The site on this target, an HPt domain-containing protein from Planctomycetota, posed a problem of mixed chemistry. Its helices presented a hydrophobic patch with glutamates along one side and histidine, lysine and several small residues along another, so a binder had to cover nonpolar surface while accommodating the charged groups around it. All structures were computed, and every effect described here reflects how a predicted interface scored, with nothing measured in the laboratory.

Target sequence: MKANLNDIADCRKSKWENDEIVFDKDEALGINANEEEFLKELAEMFIDGLPEQLSSIKEAVQRRDNNALEKSAHKLKGAVANFGNNSMFKVALSLEMMGRENRLEDVVEAYGALTREATRLVNALRNFIKSK

Starting minibinder, 93 residues: SDFTPLEREEIALLAHRIARLLGLLNPGSGSPSEEEILRRLRRARRREGTLEEAGAALAEELARGLAPADRETFRRAVERSADRAVRVAAARQ

In the starting design, the binder's first helix laid R17, R20, L21, L24 and L25 across target residues F38, L42, M45, F46 and A79, and P27 in the following loop rested on target K75 and G78. Binder R17 formed a salt bridge with target E35, while R80 and R84 in the binder's fourth helix paired with target E41 and E37, respectively. Each candidate made one replacement in the incumbent, the best binder design up to that point.

## Candidate 1: S81F

S81F, in the fourth helix, scored about level with the starting design, which remained the incumbent. Serine had only grazed target F38, whereas phenylalanine packed against it. However, binder L21 lost its own contact with F38, and binder R84 switched from target E37 to E41. The replacement seemed to trade contacts without a net gain.

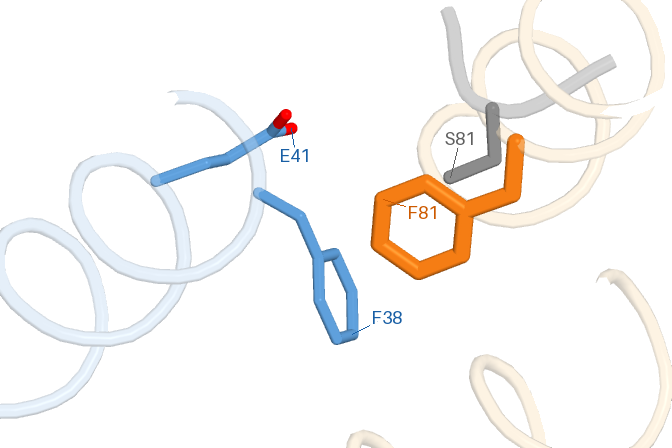
S81F beside target F38 and E41, with the old side chain gray, the new one orange and target residues blue, as in all close-ups. Here and below, any dashes link polar atoms that lie close in one sampled model; only those that persist from model to model count as bonds in the text.

## Candidate 2: P27G

With P27G in the loop, the design was expected to be a far stronger binder, and it became the incumbent. Proline's packing against target K75 and G78 gave way to a hydrogen bond from the glycine backbone to target H74. Glycine's flexibility probably let the loop adopt a shape that proline's ring prevented. The gain came even though binder R84 lost its salt bridge to target E37.

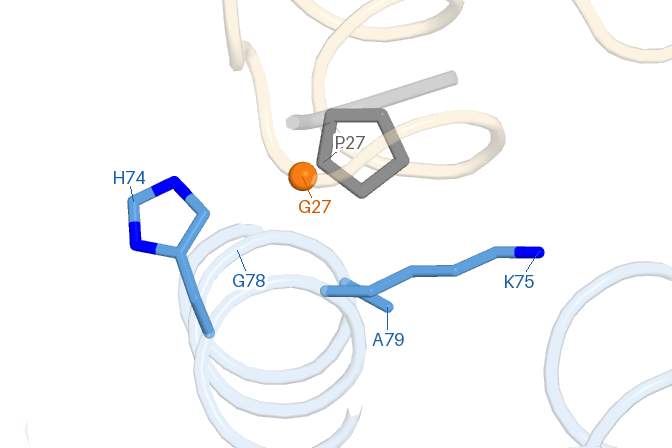
P27G with target H74, K75, G78 and A79.

## Candidate 3: L21P

L21P scored far below the incumbent and was dropped. Leucine had lain against target F38 and M45, and proline touched both as well as L42. Nearby, binder R20 shifted from target I31 to L42, and binder L24 lost target A79. Proline cannot donate a backbone hydrogen bond, so it likely distorted the first helix where it crossed the patch.

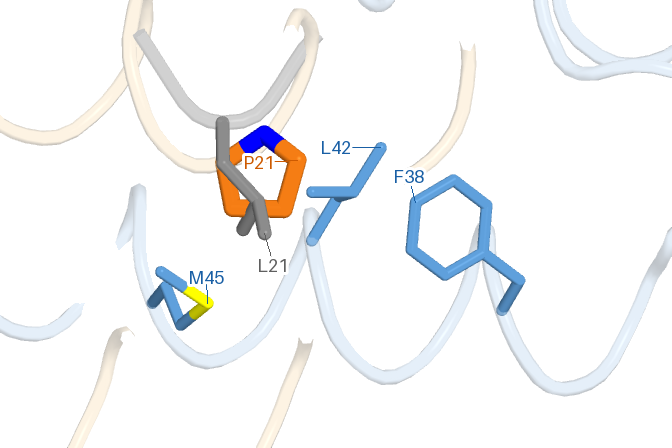
L21P among target F38, L42 and M45.

## Candidate 4: G23M

The first-helix replacement G23M scored above the incumbent and was carried forward. Glycine had offered a backbone hydrogen bond with the backbone of target A79. Methionine kept that bond and added packing on target G78. Because a glycine on the target leaves room for a partner's side chain, filling that space plausibly helped, as may methionine's greater preference for helices.

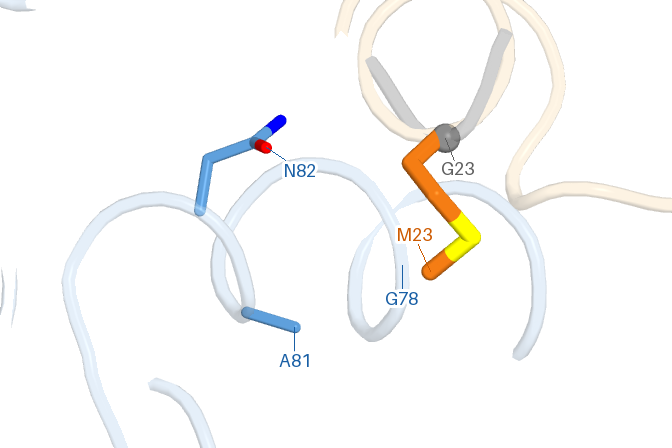
G23M near target G78, A81 and N82.

## Candidate 5: L25W

A far weaker binder was expected from L25W, so leucine stayed. Both residues made only glancing contact with target M45 and K75 from the end of the first helix, which explained little. Binder S29 did lose its hydrogen bond to target H74, suggesting that the bulky ring disturbed the adjoining loop.

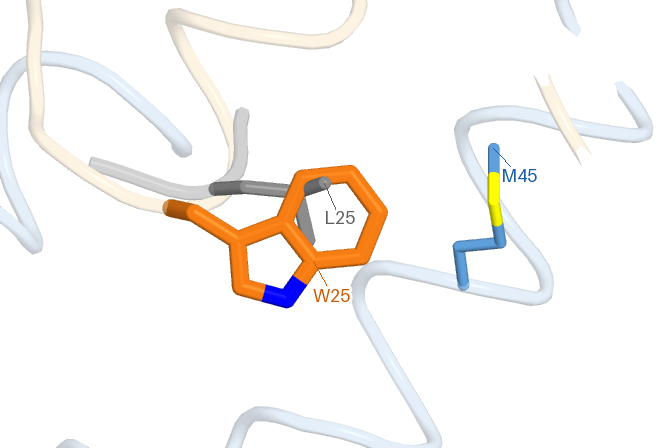
L25W next to target M45.

## Candidate 6: R92A

R92A left the score essentially unchanged and was not kept. Arginine, near the end of the fourth helix, had formed a salt bridge with target E35, while alanine made no lasting contact. A charge pair at the rim competes with water, which may be why this one was dispensable.

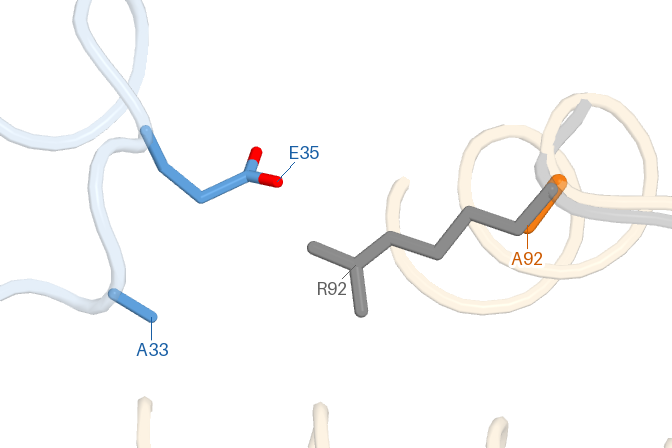
R92A with target A33 and E35.

## Candidate 7: G27N

G27N put the design below the incumbent, and glycine was retained. Asparagine preserved the backbone hydrogen bond to target H74, added a bond to that residue's backbone and packed on target G78. Elsewhere, binder S29 lost its bond to H74, and binder R92 its salt bridge to target E35. Since proline had also fared worse than glycine, the loop apparently sat best without a side chain here.

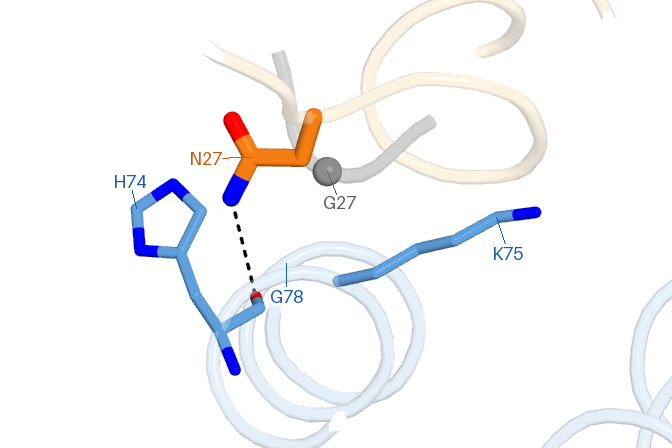
G27N alongside target H74, K75 and G78.

## Candidate 8: N26D

The candidate carrying N26D scored on a par with the incumbent, which stood. At the end of the first helix, asparagine and aspartate alike only brushed target K75, so the new negative charge formed no salt bridge with the lysine. Binder R84 regained its pairing with target E37, to no evident benefit.

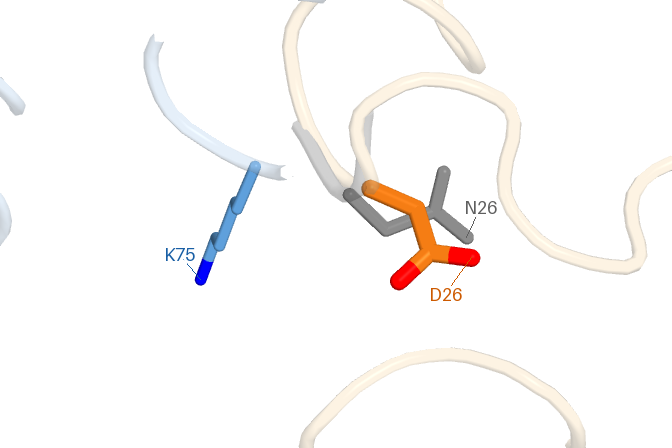
N26D near target K75.

## Candidate 9: R8Q

R8Q made no appreciable difference to predicted binding and was set aside. This position lay early in the first helix, away from the site, and neither arginine nor glutamine held a contact with the target.

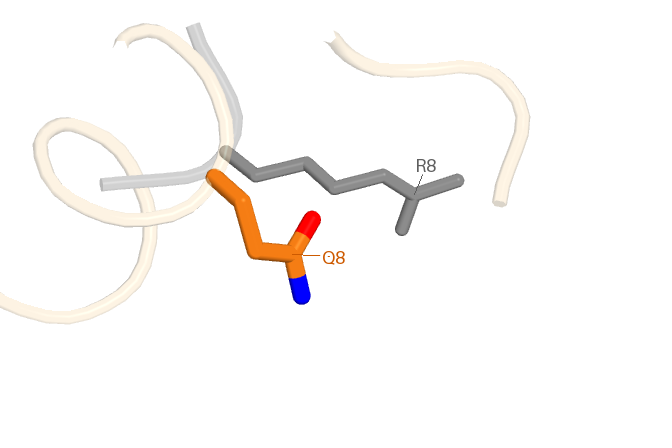
R8Q, with no target residue close enough to be drawn.

## Candidate 10: L24F

With L24F, the score fell far below that of the incumbent, which kept its leucine. Both side chains reached target L42, M45, F46 and A79, but with phenylalanine the neighbouring first-helix contacts suffered. Binder R20 lost its backbone hydrogen bond to target N82, binder L21 came off target M45, and binder M23 lost its backbone bond with target A79. The larger, rigid ring probably fitted the pocket only by displacing the helix.

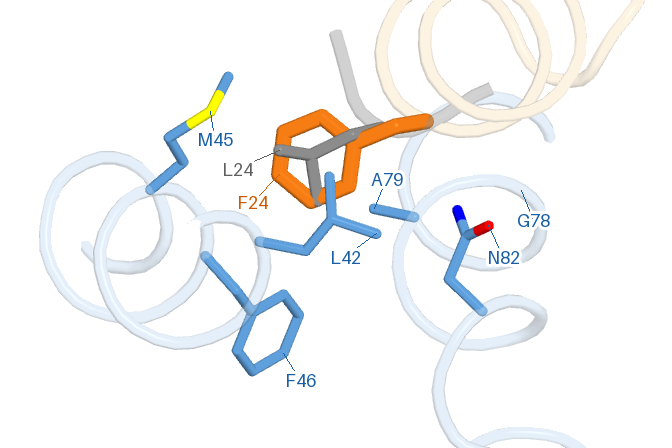
L24F among target L42, M45, F46, G78, A79 and N82.

## Candidate 11: R84S

R84S was expected to bind about as well as the incumbent and did not displace it. In the incumbent, this fourth-helix arginine only skimmed target E37, so little was given up when serine made no stable contact. The salt bridge between binder R92 and target E35 also disappeared without apparent cost.

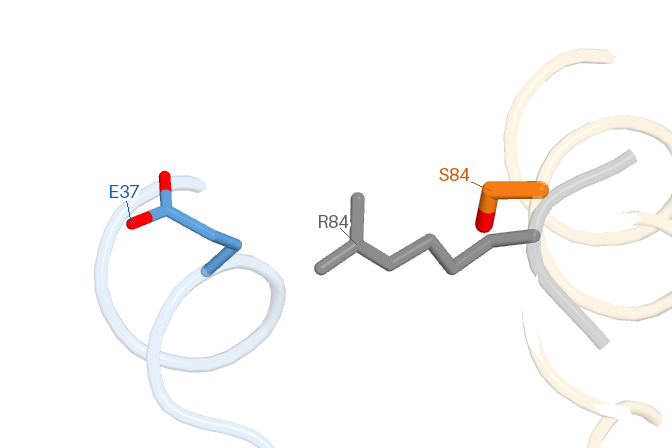
R84S beside target E37.

## Candidate 12: R17F

R17F was expected to give a stronger binder, and this candidate became the incumbent. The first-helix arginine had paired with target E35 and leaned on target F38. Phenylalanine gave up the salt bridge and packed against both residues, while binder R84 gained packing on F38 and a salt bridge to target E41. An aromatic ring plausibly suited the surface formed by F38 and the nonpolar stem of E35, although the changes at R84 may have contributed.

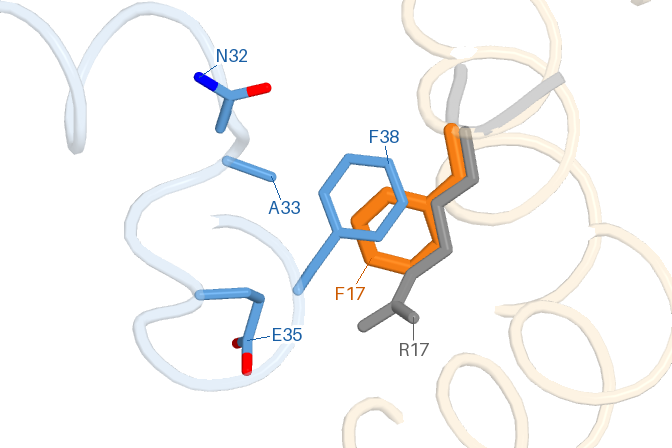
R17F with target N32, A33, E35 and F38.

## Candidate 13: R92E

The charge reversal R92E scored much like the incumbent and was not adopted. Arginine had hydrogen-bonded to the backbone of target A33 and paired with target E35. Glutamate lost both interactions and placed a negative charge near E35. Water may have screened the repulsion at this edge of the interface.

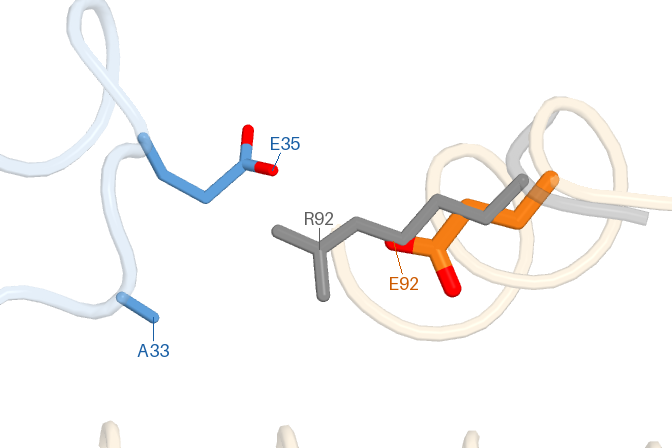
R92E near target A33 and E35.

## Candidate 14: M23L

Neither a stronger nor a weaker binder was expected from M23L, and methionine stayed. Leucine reproduced the packing on target G78 and the backbone bond with target A79, while binder L25 settled against target M45. Either nonpolar, helix-favoring side chain seemed able to cover this spot.

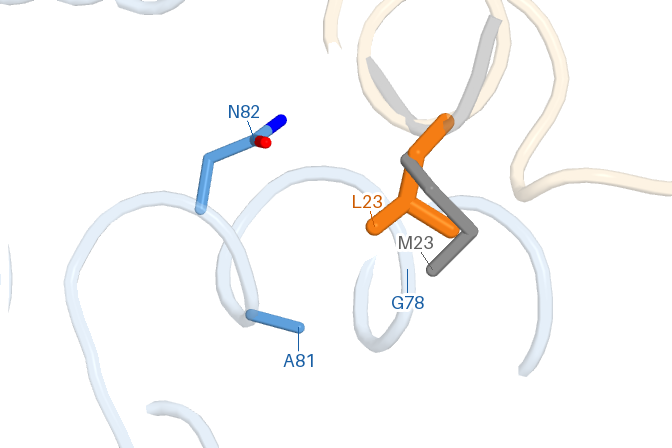
M23L beside target G78, A81 and N82.

## Candidate 15: N26H

N26H roughly tied with the incumbent, which was retained. Histidine, like asparagine, scarcely reached target K75, and added packing between binder L25 and target M45 again brought no clear benefit. Together with the aspartate result, this suggested that the side chain at binder position 26 contributed little.

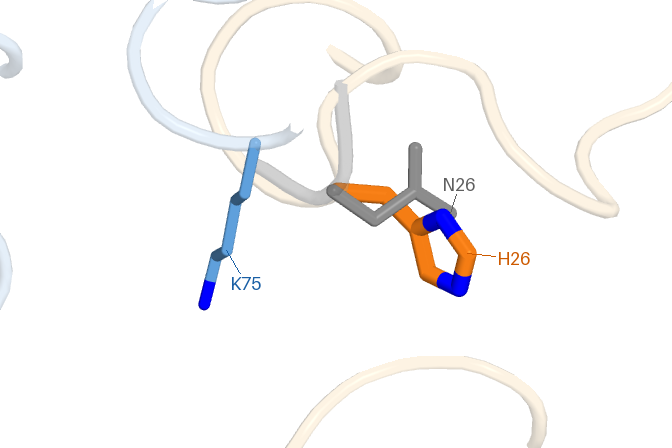
N26H next to target K75.

## Candidate 16: R92I

The score held steady with R92I, leaving the incumbent in place. Isoleucine lost arginine's interactions with target A33 and E35 and established none of its own. As with alanine and glutamate, the result implied that this end of the fourth helix carried little of the interface.

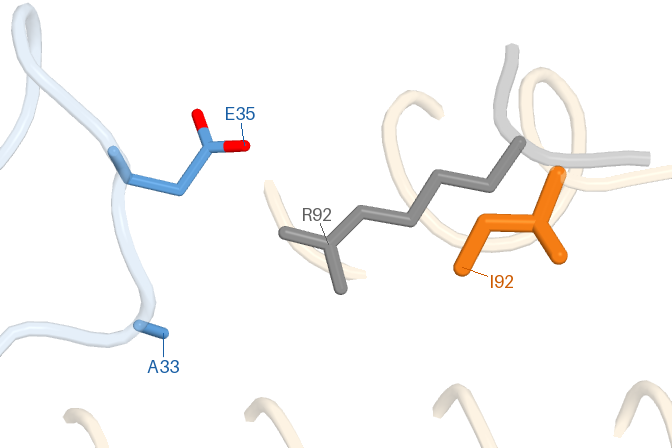
R92I alongside target A33 and E35.

## The resulting design

The best design overall was candidate 12, which combined P27G, G23M and R17F. It scored far above the starting design, and its interface was predicted with confidence.

Final sequence: SDFTPLEREEIALLAHFIARLLMLLNGGSGSPSEEEILRRLRRARRREGTLEEAGAALAEELARGLAPADRETFRRAVERSADRAVRVAAARQ

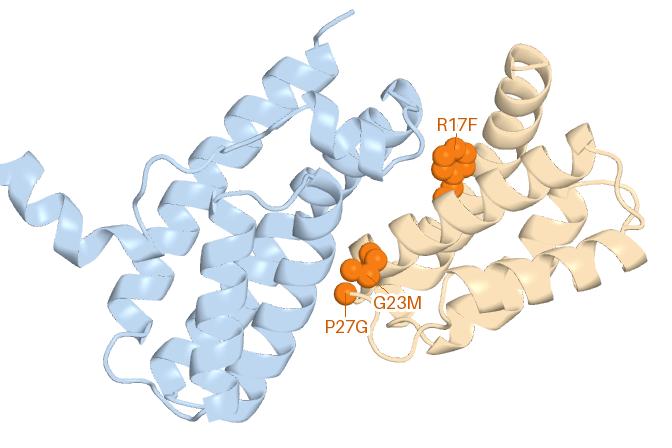
The whole final complex, with the target pale blue, the binder pale orange and the side chains that differ from the start shown as orange spheres.

## What the target wants from a binder

The predictions favored an unbroken helix seated closely on target F38, L42, M45, F46 and A79. Binder L21 and L24 formed the centre of that contact, flanked by phenylalanine at position 17 against target E35 and F38, and by methionine or leucine at position 23 over target G78. In the binder's loop, glycine was the best residue tried at position 27, where its backbone bonded to target H74. Binder R20 and R80 made polar contacts with target N82 and E41, respectively, but neither was replaced, so their importance remained untested.

The predictions argued against proline at binder position 21, phenylalanine at 24 and tryptophan at 25, each of which cost heavily, and against proline or asparagine at 27. They were largely indifferent to the replacements tried at binder positions 8, 26, 81, 84 and 92, even when a salt bridge at the rim was lost. Overall, they favored nonpolar side chains sized to the available surface, with the backbone hydrogen bonds to target H74, A79 and N82 left intact.